User: The target is the regulatory protein RecX from Bifidobacterium.

Target sequence: MISADEFLGQVGMDTELSTASGSSGSDAMDRSDDERFDACKESALRSLDAAQRSSSDLAKRLIGKGYEEETVDAVICRLQQLGLLDDEAYAEDLMRYCLQRDMGERGVRMEMSRKGVEATLAARLIEEAAQRGDFVDAAYELGRSVERRTHGLERKVRMRRLWSAGGRKGHSPDTLRKVFDDLFV

Starting binder: GFEAEAKARYQAALRAIDARIGAAIRLAEANPDLSDDDRREAIKILRRILRKQRQQAFNKELDALLPGYRGLPREERDARLWEQLGPSAFTFNQ

Model: Structures and binding changes alike come from a model's assessment of each variant's interface, not from measurement.

User: What happens if the binder takes leucine 27 to methionine, leucine 34 to isoleucine and isoleucine 45 to leucine?

Model: Computed binding drops sharply, so the starting design remains the template. The original side chains cover the target's Ile2, Phe7, Leu8 and Leu82. These hydrophobic contacts may be sensitive to shape, but the candidate cannot be placed reliably enough to tell.

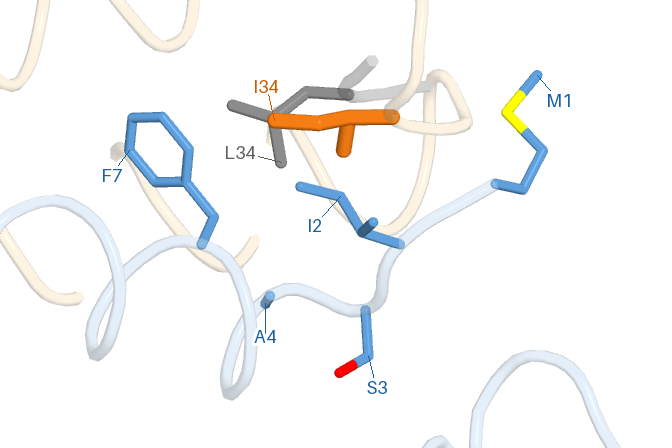
Leucine 34 to isoleucine near target Ile2 and Phe7, with the old side chain gray, the new one orange and target residues blue. Each close-up shows one of several predicted models, with close polar atoms joined by dashes; the text counts only contacts that most of the models share.

User: What about aspartate 38 to glutamate with arginine 70 to tyrosine?

Model: This is a better predicted binder and becomes the template. Glu38 keeps the hydrogen bond to the backbone of target Ala4, while Tyr70 lies against target Leu99 as well as Gln100, which arginine already reached. The added hydrophobic contact may help, though neither mutation is tested alone.

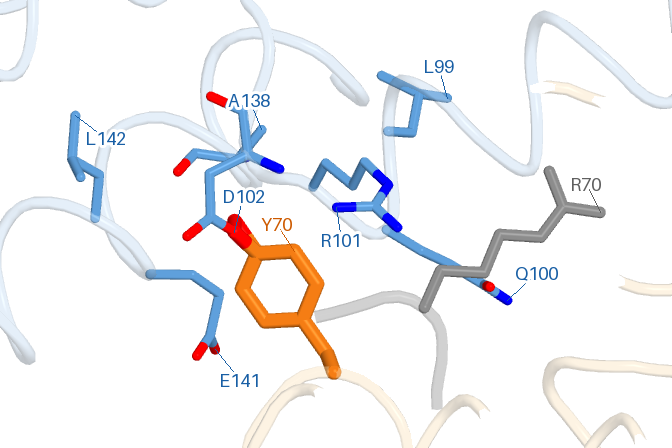
Arginine 70 to tyrosine near target Leu99 and Gln100, with the old binder overlaid on the new pose.

User: And aspartate 33 to asparagine, isoleucine 49 to arginine and arginine 51 to lysine?

Model: Computed binding falls steeply, leaving no dependable structure. In the template, Ile49 rests on target Met13 and Leu84, Arg51 pairs with target Asp49, and Asp33 bonds to the backbone of target Ile2. Putting a charge into the hydrophobic contact is one plausible cause.

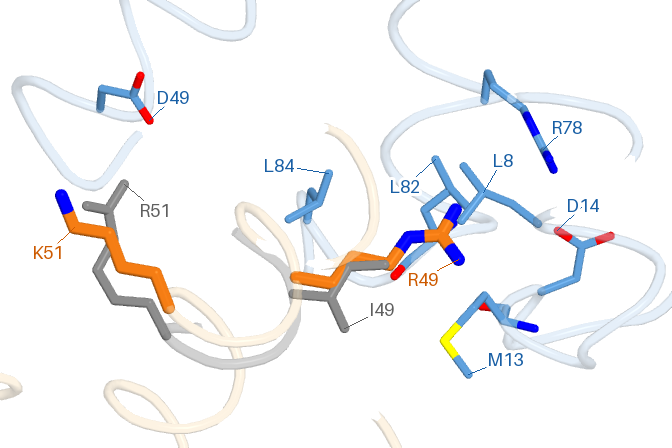
Isoleucine 49 to arginine and arginine 51 to lysine, overlaid on the earlier pose near target Met13, Asp49 and Leu84.

User: How does alanine 28 to leucine fare with isoleucine 49 to glutamine?

Model: It is a far poorer predicted binder, of uncertain placement. Leucine may crowd target Phe7 where the small Ala28 fits, and polar glutamine may suit target Met13 and Leu84 less well than isoleucine.

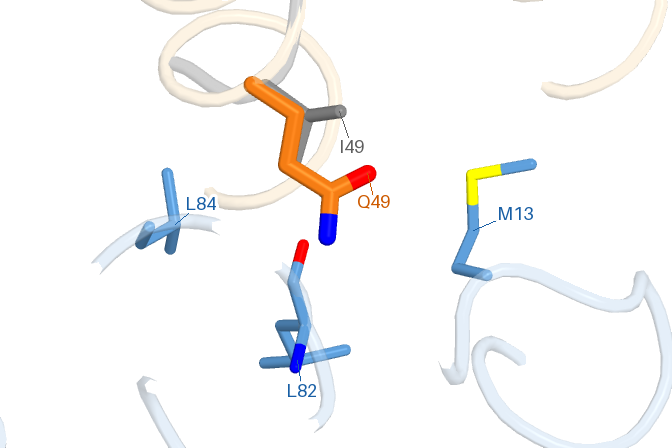
Isoleucine 49 to glutamine, overlaid on the earlier pose near target Met13, Leu82 and Leu84.

User: What of glutamate 41 to aspartate, proline 67 to tyrosine and tyrosine 70 back to arginine?

Model: Computed binding goes up greatly, and all three enter the template. Glu41 paired with target Lys41 but sat near the like-charged target Glu42, whereas Asp41 only grazes target Ala4. Arg70 gives up tyrosine's packing, and position 67 has no lasting contact before or after.

The gains lie elsewhere: binder Leu66 meets target Arg96, and the backbones of binder Ala89 and Phe92 bond to target Gln100 and Gln52. Removing proline from the second helix may let the binder settle differently, but the mutated residues' contacts do not explain the rise.

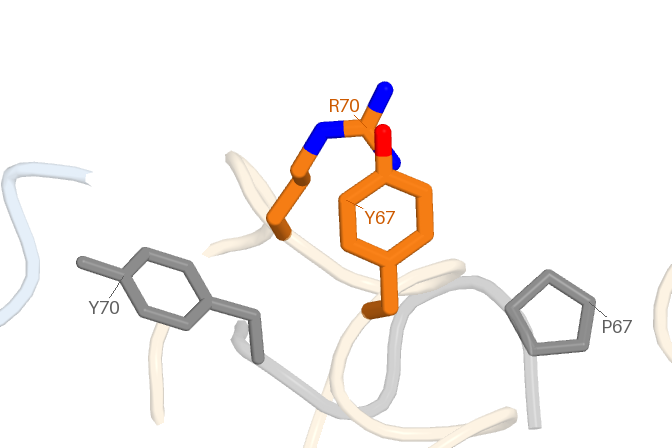
Tyrosine 70 to arginine and proline 67 to tyrosine, with the old binder overlaid on the new pose and no target residue near enough to draw.

User: Suppose the mutations are aspartate 33 to lysine, glutamine 56 to phenylalanine and leucine 62 to glutamate?

Model: The candidate is a much poorer predicted binder. Local contacts do not show why: Lys33 keeps the backbone bond to target Ile2, Phe56 sits more fully on target Ala89, and Glu62 adds a salt bridge to target Arg96. The cost may lie farther along the binder, where contacts with target Gln52, Gln100 and Glu141 are lost.

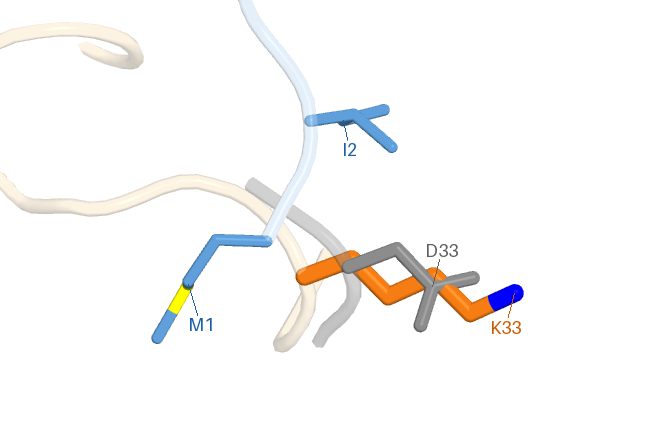
Aspartate 33 to lysine beside target Met1 and Ile2.

User: And aspartate 33 to arginine with glutamate 38 to aspartate?

Model: Computed binding is essentially unchanged, and the template stays. Asp38 still bonds to the backbone of target Ala4. Arg33 preserves the bond to target Ile2, which joins two backbones and so probably tolerates the reversed charge.

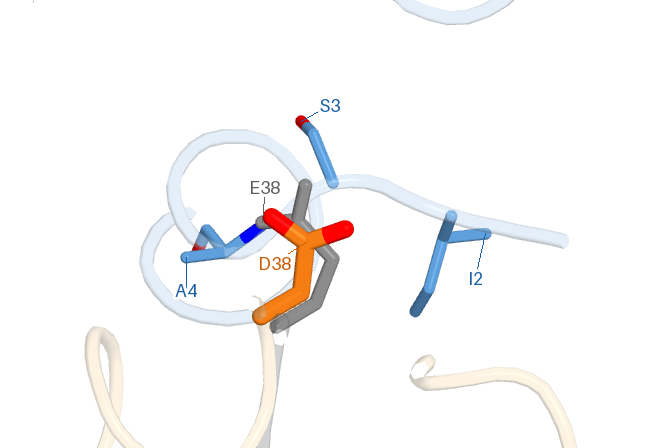
Glutamate 38 to aspartate beside target Ile2, Ser3 and Ala4.

User: What do isoleucine 49 to alanine and phenylalanine 58 to arginine do?

Model: They send computed binding far down. Ala49 scarcely reaches target Met13 and Leu84, and binder Ile21 and Lys52 lose their hold on those same residues. This suggests the patch needs hydrophobic bulk. Position 58 has no consistent target contact either way, though arginine could disturb the binder's fold.

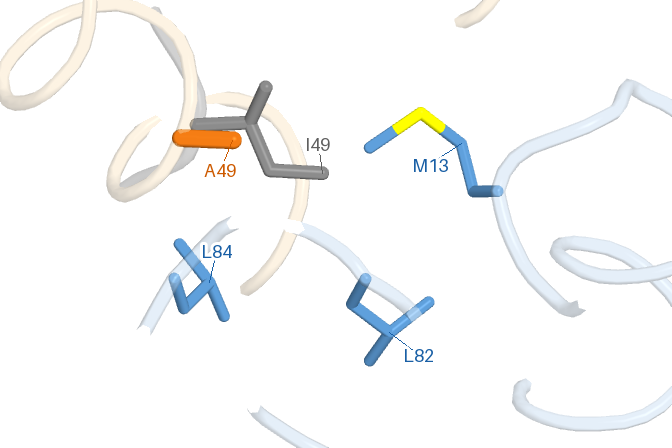
Isoleucine 49 to alanine near target Met13, Leu82 and Leu84.

User: How about isoleucine 49 to lysine, phenylalanine 58 to tyrosine and aspartate 63 to serine?

Model: Computed binding plunges, with no trustworthy arrangement of the complex. Lysine would bring a charge to target Met13 and Leu84, a likely mismatch, and serine cannot keep Asp63's salt bridge to target Arg96.

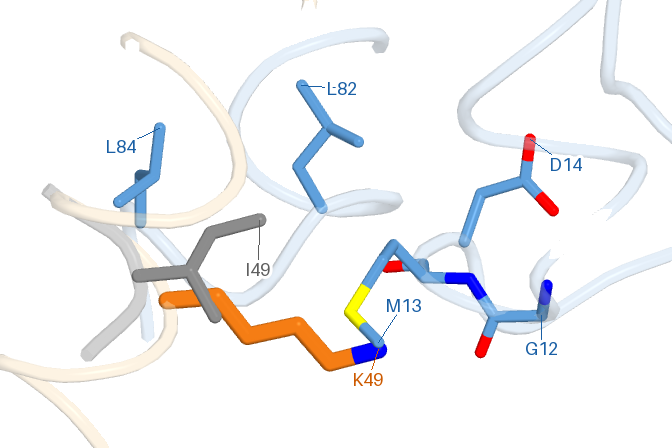
Isoleucine 49 to lysine, overlaid on the earlier pose near target Met13 and Leu84.

User: And lysine 44 to arginine, aspartate 63 to serine and leucine 66 to phenylalanine?

Model: Computed binding goes up, making this the template. Arg44 forms a salt bridge with target Glu42, where lysine had no stable partner. The larger Phe66 extends leucine's contact with target Arg96 to Leu99 and Gln100. Binder Tyr67 also reaches target Leu99, and binder Gln56 bonds to target Asp86. Together these gains seem to outweigh the salt bridge to target Arg96 that Ser63 gives up.

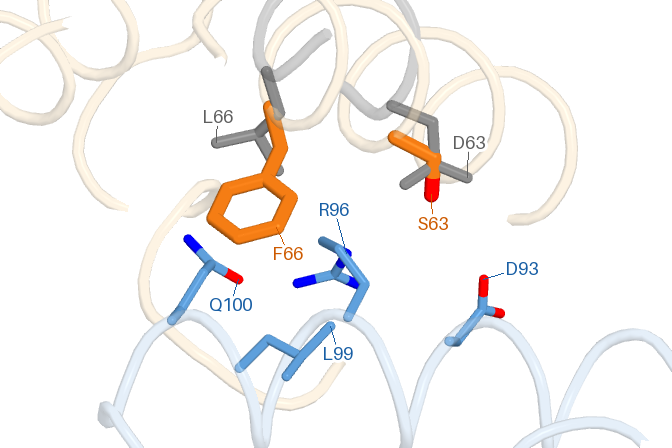
Leucine 66 to phenylalanine and aspartate 63 to serine near target Asp93, Arg96, Leu99 and Gln100.

User: What follows from arginine 48 to glutamate, isoleucine 49 to proline and phenylalanine 92 to lysine?

Model: A far poorer predicted binder results, and its position is unresolved. Each mutation could contribute. Glutamate may repel target Asp49, Arg48's partner, and proline may distort the helix beside target Met13 and Leu84. Lysine removes the ring that nestles against target Tyr90, Leu94 and Tyr97.

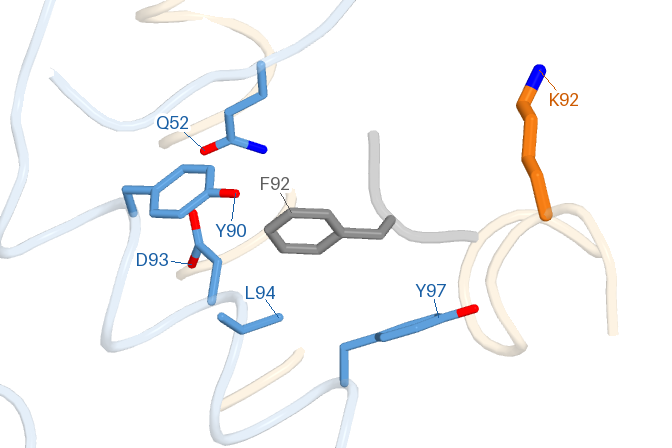
Phenylalanine 92 to lysine, overlaid on the earlier pose near target Tyr90, Leu94 and Tyr97.

User: What about arginine 20 to histidine, aspartate 33 to isoleucine and arginine 74 to aspartate?

Model: Computed binding holds about level, so the template is kept. His20 stays on target Met13 but loses the bond to target Gly12, and Ile33 retains the backbone pairing with target Ile2. Asp74 trades a salt bridge with target Asp102 for like charges nearby. New contacts from binder Ser35 and Arg77 to target Met1 and Gln100 may compensate.

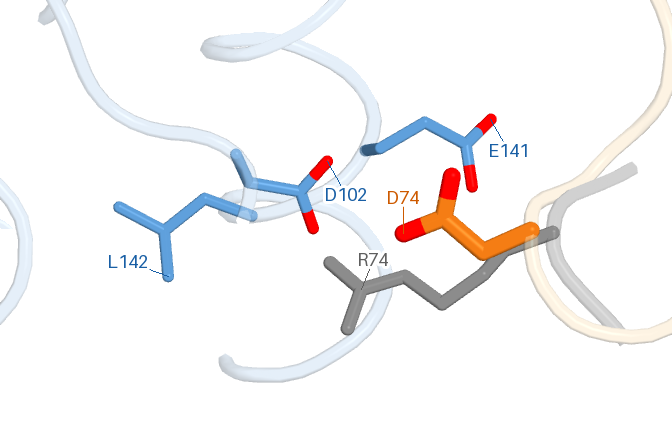
Arginine 74 to aspartate near target Asp102, Glu141 and Leu142.

User: And proline 32 to tyrosine, isoleucine 49 to glutamine and glutamate 75 to glutamine?

Model: Computed binding goes down heavily, and the new contacts cannot be read with confidence. Pro32 only brushes target Met1, so likelier causes are a polar group facing target Met13 and Leu84, or losing Glu75's salt bridge to target Arg148.

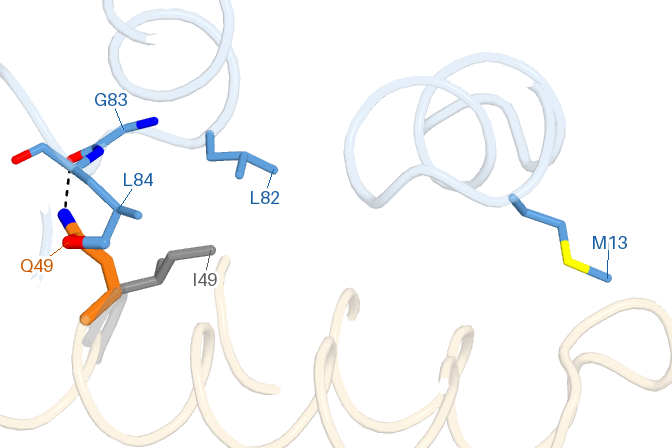
Isoleucine 49 to glutamine near target Met13, Leu82 and Leu84.

User: How do leucine 34 to isoleucine, glutamate 38 to phenylalanine and phenylalanine 90 to lysine fare?

Model: They make a much poorer predicted binder with no reliable fit. Phenylalanine's side chain cannot reproduce Glu38's hydrogen bond to target Ala4, and isoleucine's branching may sit badly against target Ile2 and Phe7. Phe90 only skims target Tyr97 and Gln100, so its part is unclear.

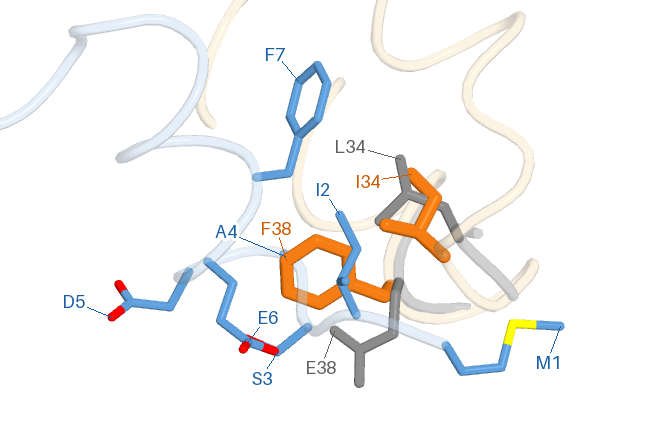
Glutamate 38 to phenylalanine and leucine 34 to isoleucine, overlaid on the earlier pose near target Ile2, Ala4 and Phe7.

User: What about leucine 62 to aspartate with arginine 70 to asparagine?

Model: Computed binding goes down. Asp62 swaps packing against target Arg96 for a salt bridge. In this template Arg70 pairs with target Asp134 and Asp137, and neutral asparagine loses both bridges while keeping the bond to the backbone of target Arg132. Binder Glu75 also parts from target Arg148. These losses may outweigh new contacts made by binder Tyr67 and Arg77.

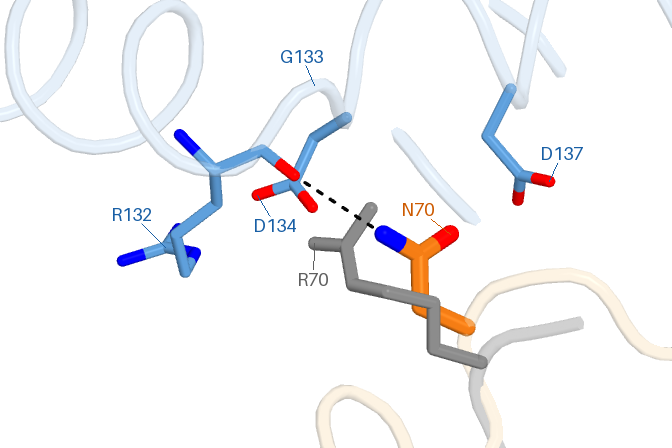
Arginine 70 to asparagine near target Arg132, Asp134 and Asp137.

User: Which design comes out best?

Model: The current template, a far better predicted binder than the start, with a confidently modelled interface. It carries aspartate 38 to glutamate, glutamate 41 to aspartate, lysine 44 to arginine, aspartate 63 to serine, leucine 66 to phenylalanine and proline 67 to tyrosine.

Its sequence: GFEAEAKARYQAALRAIDARIGAAIRLAEANPDLSDDERRDAIRILRRILRKQRQQAFNKELSALFYGYRGLPREERDARLWEQLGPSAFTFNQ

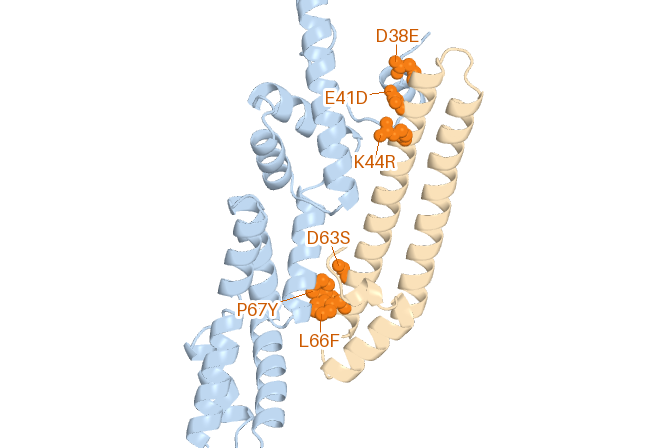
The whole final complex, with the target pale blue, the binder pale orange and side chains that differ from the start as orange spheres.

User: What does this target want from a binder?

Model: The predictions favor hydrophobic side chains at binder positions 21, 27, 34, 45, 46 and 49, covering target Ile2, Phe7, Leu8, Met13 and Leu84. They also favor aromatic rings at 66 and 67 against target Arg96 and Leu99, and at 92 against target Tyr90 and Tyr97.

Around these, the best design matches charges: binder Arg44, Arg48, Arg51 and Arg70 meet target Glu42, Asp49, Asp134 and Asp137, and binder Glu75 meets target Arg148. Either acidic residue serves at binder position 38, and position 33 accepts varied side chains.

Above all, the predictions argue against making binder Ile49 small, polar, charged or proline. Every such candidate loses much computed binding, although each carries other mutations too. They also caution, less firmly, against isoleucine at 34 and an acid at 62, even when that acid gains a salt bridge.